Changing a nanobody against an SCP2 domain

Our target is an SCP2 sterol-binding domain-containing protein from Amphritea sp. The site is a largely hydrophobic helical patch beside a short strand and some loops that carry charged residues.

The target sequence: MSDTQAMFEEMVGRFSSSAANGLDAVFQYKLDEGDAYFAAISEGDCTLGKGEHDDPSVVLLMDNQTFSEVLSGEANGMQAFMSGKIRAEGDIMLATRLETLFPVG

The starting nanobody: EVQLVESGGGLVQAGGSLRLSCAASGSTFSSNLSRWYRQAPGKQRELVASIINNGVRYYVDSVKGRFTISRDNAENTLYLQMNSLKPEDTAVYYCWDQESFWTPVDYWGQGTQVTVSS

Folding the sequences together gives this model.
């Protein structure tokens, strides 16, 4: 299991079904290096997929350090989005929900 | 095609104020995220402030409390109110916007010079 895959598994393990509250969405992650992953939220559940989803709701682009720092809580995810360390394409308002969907601890 | 046009730059004494404007030329576009950047001589372009369409704002530390980003949706105009200006604020200021929902295109203005004299 790659370090990147382990980080995505940890992120998905943090998923808050109560914060999702009926959300159906696919969050596609693309890091500068390594495989792409996506988190598919449906019916209060979140599943991790590897690769590129055919119909993502939003695509999140960031370097690997940014992803690691946000996952660890060393960087604030909303501030990373607002500052441009995380680029969102598609339904970019979904990026504002990441902190509640995948809280840091 | 959308073009962003900045205005309001100029020469000002330290401690002074300027208000920058950025208007979309020739059309209205749907914007979810807008930013101001600046580039001082010999330096890389850096973020100054951001605003999303729900009103959340972000500022880099060096301008917090002095600069205010705002957007007038009726006029489709982005503003940067710059107060308590310092010589280190001297730069070309650029507005930036990401309009397209699924074919993301970044729009940049041409830049407006701000010069703060001591």
């Amino acid at each position: 299991m790659s370090d990147t895959q382990a980080m995505f598994e940890e992120m998905v393990g943090r998923f808050s079904s109560s914060a999702a509250n009926g959300l159906d969405a696919v969050f596609q992650y693309k890091l500068d290096e390594g495989d792409a992953y996506f988190a598919a939220i449906s019916e209060g559940d979140c599943t991790l997929g590897k690769g590129e989803h055919d119909d993502p709701s939003v695509v999140l682009l960031m370097d690997n350090q940014t992803f690691s720092e946000v996952l660890s809580g060393e960087a604030n995810g909303m501030q990373a989005f607002m500052s441009g360390k995380i680029r969102a394409e598609g339904d970019i308002m979904l990026a504002t929900r990441l902190e509640t969907l995948f809280p840091v601890g | 095609e959308v073009q962003l046009v900045e205005s309001g730059g100029g020469l000002v004494q330290a401690g002074g104020s300027l208000r920058l404007s950025c208007a979309a030329s020739g059309s209205t576009f749907s914007s979810n995220l807008s930013r101001w950047y600046r580039q001082a001589p010999g330096k890389q372009r850096e973020l100054v402030a951001s605003i999303i369409n729900n009103g959340v704002r972000y500022y880099v530390d060096s301008v917090k409390g002095r600069f205010t980003i705002s957007r007038d949706n009726a006029e489709n105009t982005l503003y940067l109110q710059m107060n308590s200006l310092k010589p280190e604020d001297t730069a070309v200021y650029y507005c930036w916007d990401q309009e397209s929902f699924w074919t993301p295109v970044d729009y940049w203005g041409q830049g407006t010079q701000v010069t703060v004299s001591s």

Residues are numbered sequentially along each chain, not by an antibody scheme. The binder's CDR2 lies against target M78, M82, S83 and M93, while CDR3 follows target R87 through G90. Every structure and outcome here is computed, and nothing has been measured. Each variant changes only the binder and is compared with the parent sequence, the best design so far.

After N54→R, the predicted affinity for the target is lower. This CDR2 asparagine rests against target M93, whereas arginine finds no steady partner. A long, charged side chain seems a poor match for the methionine.

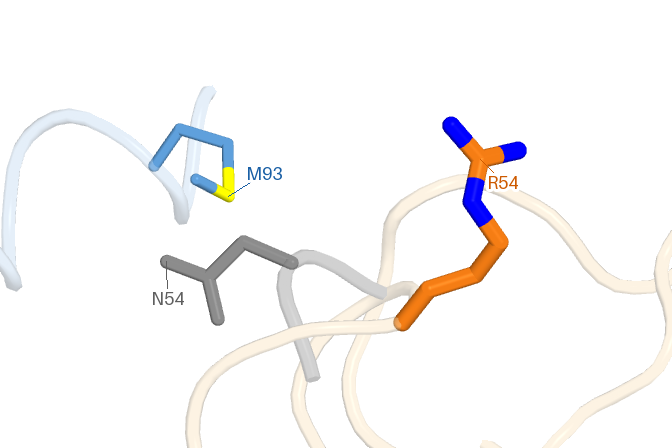
N54→R beside target M93, with the old side chain gray, the new one orange and the target blue. Only one of the repeated predictions is pictured each time, with dashes for its possible hydrogen bonds; only those that persist from model to model count as bonds in the text.

Next, N32→L in CDR1: predicted binding goes down. Asparagine touches target I92, and leucine reaches both I92 and M93. That looks like a sensible hydrophobic match, so the contacts don't explain the loss.

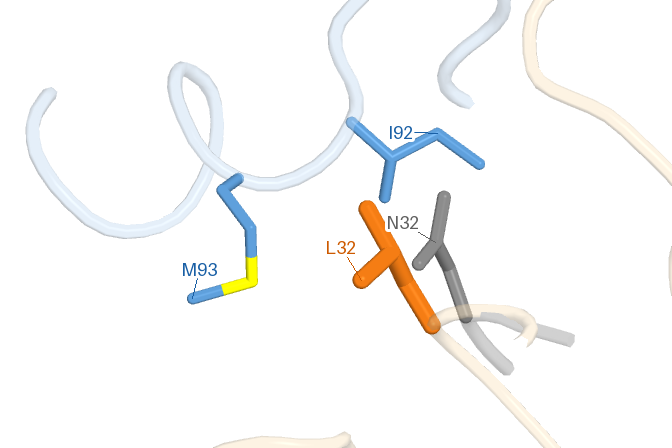
N32→L with target I92 and M93.

Were the binder to take on Y58→L, we would expect about the same binding. Leucine keeps this CDR2 tyrosine's contacts with target M82 and S83 and adds Q79, while binder L33 settles against M82. Apparently an aromatic ring is optional, though the parent keeps it.

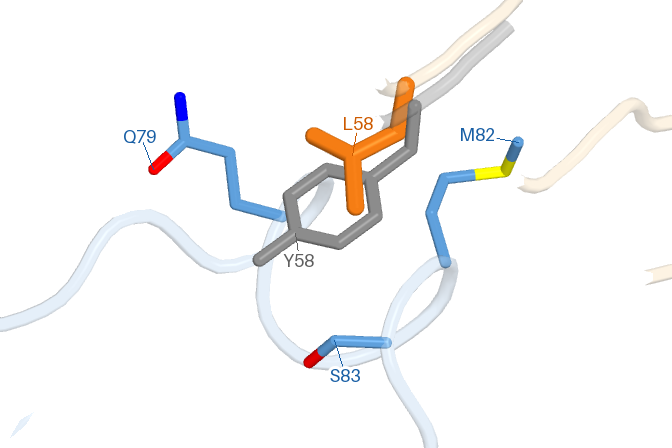
Y58→L with target Q79, M82 and S83.

With R35→P + R57→N, the binder is predicted to bind far less readily, and no reliable complex emerges. In the parent, R35 in CDR1 grazes target F81 through G84, and R57 in CDR2 grazes M82. Proline may disturb the binder's own strand, but we cannot separate the two changes.

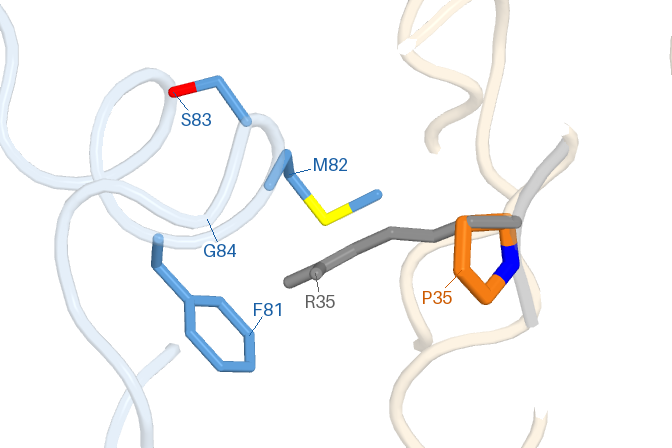
R35→P near target F81 through G84, with the variant laid onto the earlier pose.

Now consider V56→A, which hardly moves predicted binding. Valine in CDR2 leans on target M78, while alanine only brushes M78 and M82. That contact seems to contribute little, and the parent stays as it is.

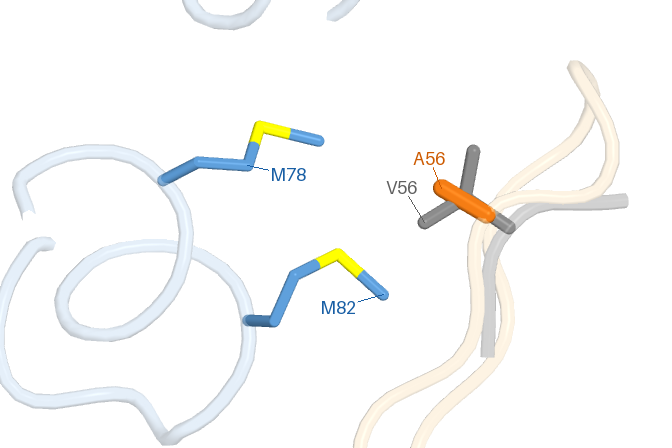
V56→A with target M78 and M82.

After Q98→W, the computed affinity is far lower. This CDR3 glutamine hydrogen-bonds to target R87 and the backbone of A88. Tryptophan lies against R87 but makes neither bond, so bulk appears to be no substitute for well-placed polar groups.

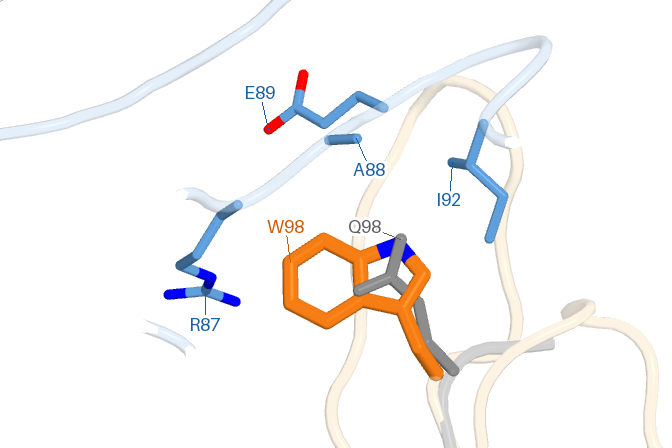
Q98→W with target R87, A88, E89 and I92.

On to I52→R: predicted binding drops sharply. Isoleucine in CDR2 sits against target M82, and with arginine the model cannot place the binder convincingly. Burying a charge in this hydrophobic patch is probably too costly.

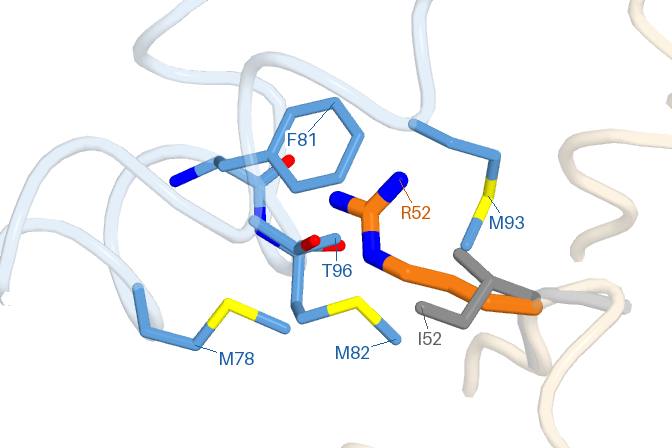
I52→R near target M78, F81, M82, M93 and T96, with the variant laid onto the earlier pose.

Were we to make R35→Q + V56→T, the predicted result would be a large loss of binding. No dependable pose remains to replace the arginine's light touch on target F81 through G84 or the valine's contact with M78. Since position 56 tolerates alanine, suspicion falls on position 35, although threonine is untested alone.

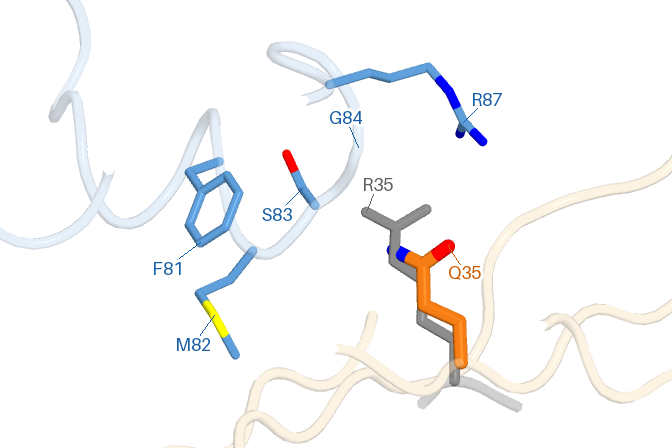
R35→Q with target F81 through G84 and R87.

Carrying S50→D, the binder is expected to bind much less readily, and its placement becomes uncertain. This CDR2 serine nestles against target M82 and hydrogen-bonds to its backbone. Aspartate is larger and normally cannot donate a hydrogen bond, either of which could matter in a snug spot.

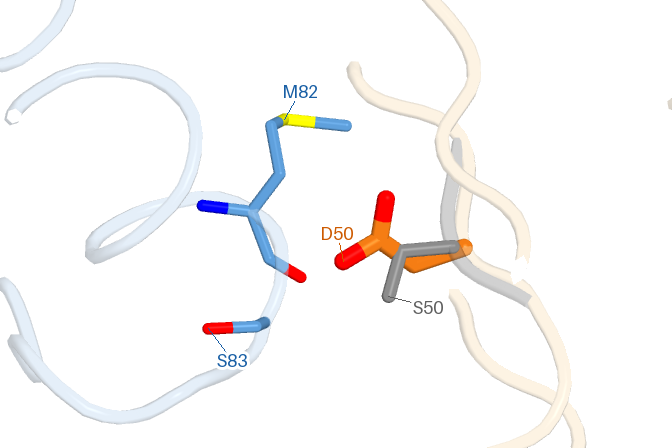
S50→D near target M82 and S83, with the variant laid onto the earlier pose.

Take L33→Y + P104→I, which impairs predicted binding. In CDR1, leucine only skims target I92, while tyrosine contacts F81 and M82 and hydrogen-bonds to their backbone. In CDR3, isoleucine touches target E89 just as proline does. Binder S50 loses its packing against M82, so tyrosine may crowd it, but neither change is isolated.

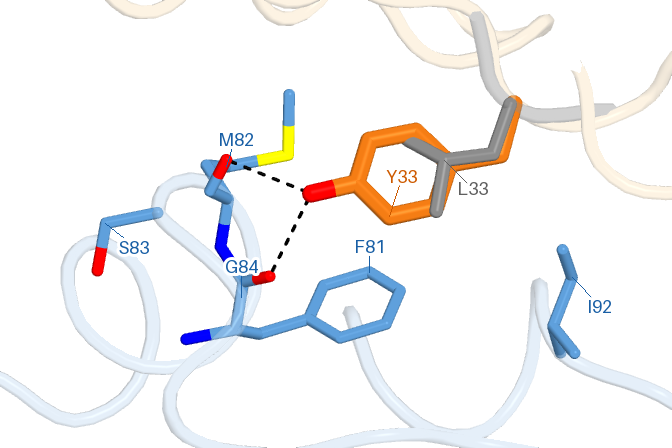
L33→Y with target F81 through G84 and I92.

After F101→S, the predicted affinity is higher, and this variant becomes the parent sequence. Both side chains at this CDR3 position scarcely reach target G90. Binder L33 gains contact with target M82, but it also does so with Y58→L, to no benefit. The contacts leave the gain unexplained; perhaps the loop is better off without an idle hydrophobic ring.

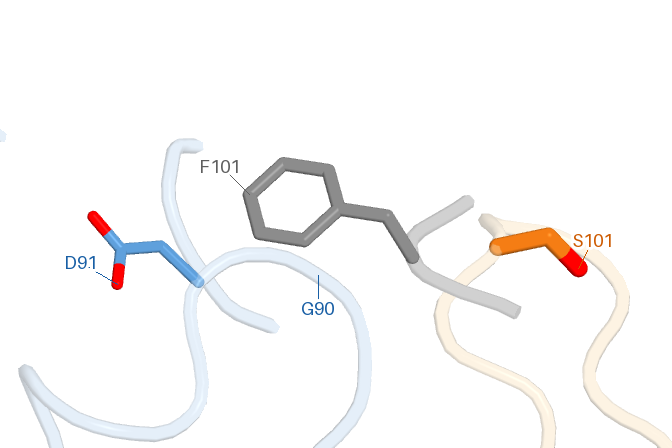
F101→S with target G90 and D91.

Next, S50→W + W102→I: predicted binding falls steeply, with no trustworthy pose. In the parent, S50 hydrogen-bonds to target M82, and W102 in CDR3 spreads across target P56 through V59, E89 and G90. Tryptophan may not fit at position 50, though shrinking position 102 could also contribute.

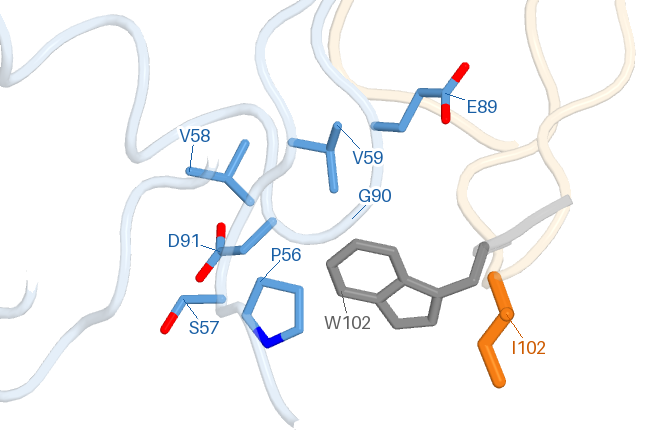
W102→I near target P56 through V59 and E89 through D91, with the variant laid onto the earlier pose.

Were the binder to take on S31→D + D106→W, we would expect much weaker binding. Position 31 in CDR1 just brushes target I92 either way. In CDR3, D106 forms a salt bridge with target R87, while tryptophan has no lasting contact. Binder N53 picks up target M93, but the missing charge pair is the likelier explanation.

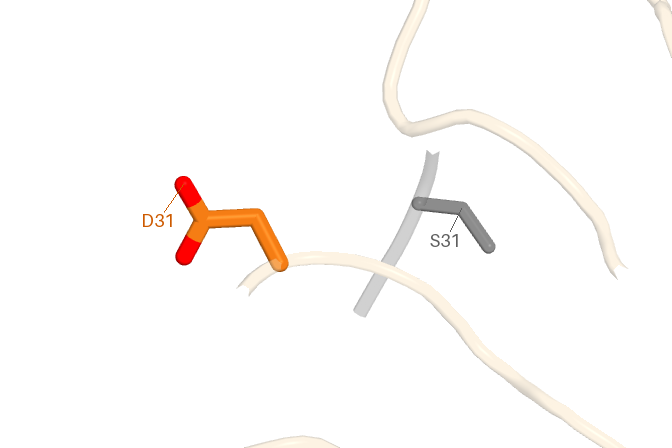
S31→D, with the old binder laid onto the new pose and no target residue close enough to draw.

With R35→Q + Q98→Y, the binder is predicted to bind far less readily, and no credible complex forms. The change at 35 removes the arginine bordering target F81 through G84, and the one at 98 removes the glutamine bonded to the A88 backbone. Both positions have figured in earlier losses, so either could be responsible.

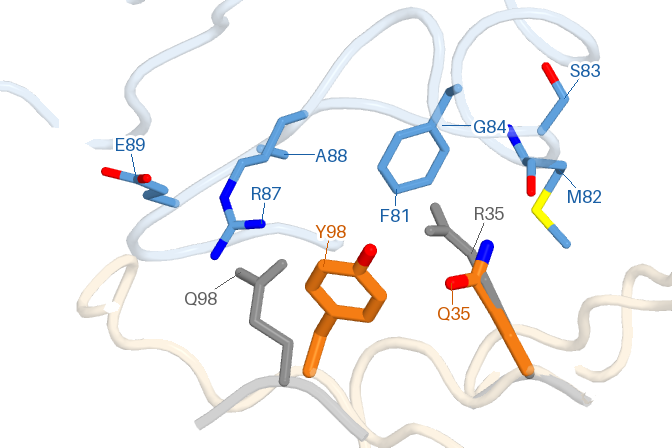
R35→Q + Q98→Y near target F81 through G84 and R87 through E89, with the variant laid onto the earlier pose.

Now consider R57→I + Q98→D, which severely impairs predicted binding. Position 57 gives up its faint contact with target M82. The shorter aspartate at 98 touches target I92 instead of bonding to A88, and binder W102 comes away from target P56, S57 and V58. Glutamine may help hold CDR3 in place, though the paired change clouds that inference.

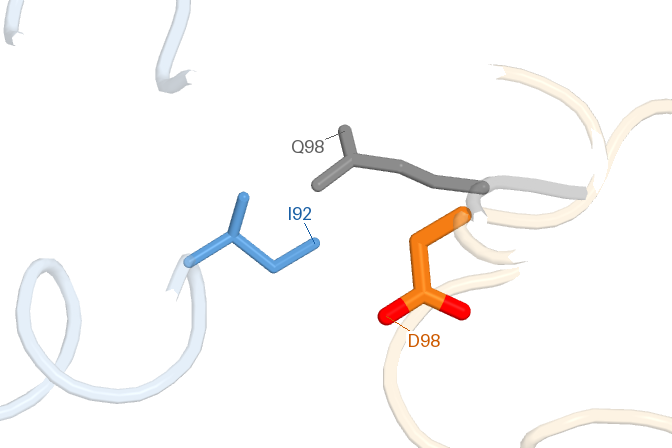
Q98→D with target I92, with the old binder laid onto the new pose.

After Y58→G, the computed affinity is far lower. Tyrosine covers target M82 and S83, whereas glycine hardly reaches M82. Since leucine serves about as well as tyrosine, this position seems to need enough side chain to cover the helix.

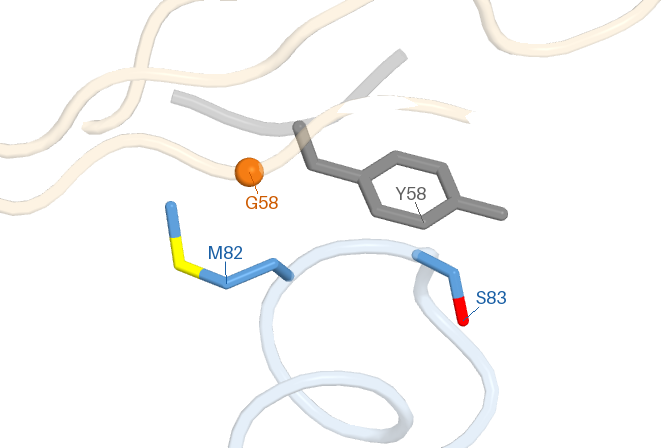
Y58→G with target M82 and S83.

On to S50→I: predicted binding goes down sharply, and the model offers no reliable pose. Isoleucine might seem suited to target M82, but it cannot make serine's hydrogen bond to that residue's backbone. Aspartate, tryptophan and isoleucine all exceed serine in size and lack its hydroxyl, suggesting a tight, specific fit.

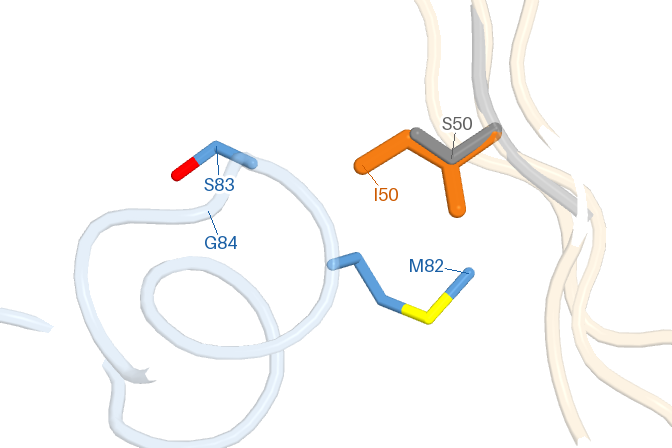
S50→I near target M82, S83 and G84, with the variant laid onto the earlier pose.

Were we to make N53→G + P104→S, the predicted result would be improved binding, so both changes enter the parent sequence. Position 53 in CDR2 remains at the fringe of target M93. Serine at 104 keeps proline's contact with target E89, adds a hydrogen bond from its own backbone to R87, and bonds to the G90 backbone. These bonds plausibly help, although the glycine may contribute too.

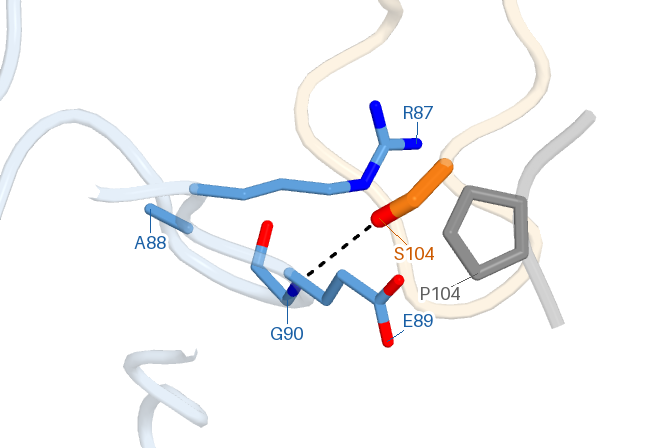
P104→S with target R87 through G90.

With S31→N + W102→K, the binder is predicted to bind more readily, and both changes are kept. Serine at 31 only grazes target I92 and M93, while asparagine rests against M93. Lysine at 102 trades tryptophan's broad contact with target P56 through V59, E89 and G90 for a salt bridge with D55. A positive charge suits this acidic edge, but we cannot divide the credit.

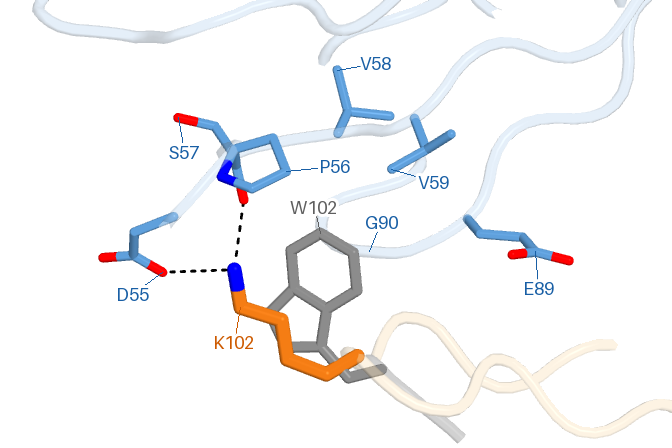
W102→K with target D55 through V59, E89 and G90.

That variant is the best overall, carrying S31→N + N53→G + F101→S + W102→K + P104→S. Its predicted binding is far better than the start's, and its interface is modelled with confidence.

The final sequence: EVQLVESGGGLVQAGGSLRLSCAASGSTFSNNLSRWYRQAPGKQRELVASIIGNGVRYYVDSVKGRFTISRDNAENTLYLQMNSLKPEDTAVYYCWDQESSKTSVDYWGQGTQVTVSS

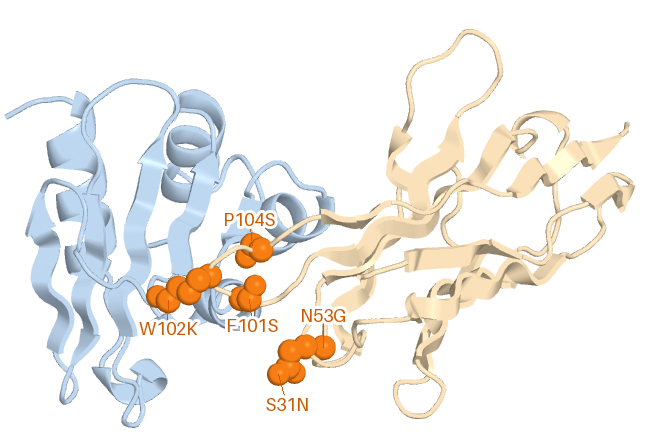
The final complex, with the target pale blue, the binder pale orange and the changed side chains as orange spheres.

So what does this target want? On the helical patch, the predictions favor a small hydroxyl at binder position 50, bonded to the target M82 backbone. They favor a hydrophobic side chain at 52, where isoleucine ends up touching target F81, M82, I92, M93 and T96, and a substantial one at 58, whether tyrosine or leucine. Position 56 can be smaller.

Along the strand and loops, they favor a polar CDR3. Binder Q98 bonds to the target A88 backbone, and S100, S101 and S104 all bond to G90. Binder D106 pairs with target R87, and K102 with target D55, although the evidence for positions 102, 104 and 106 comes from paired changes.

The predictions argue against arginine at binder position 52 or 54, leucine at 32, glycine at 58, a larger residue at 50, and replacing Q98. Binder R35 is also best left alone, since every variant that changes it fares far worse, though always alongside a second change. Extra hydrophobic contact is no guarantee here, and the modelled interface favors packing around target M82 joined to well-placed hydrogen bonds and matching charges.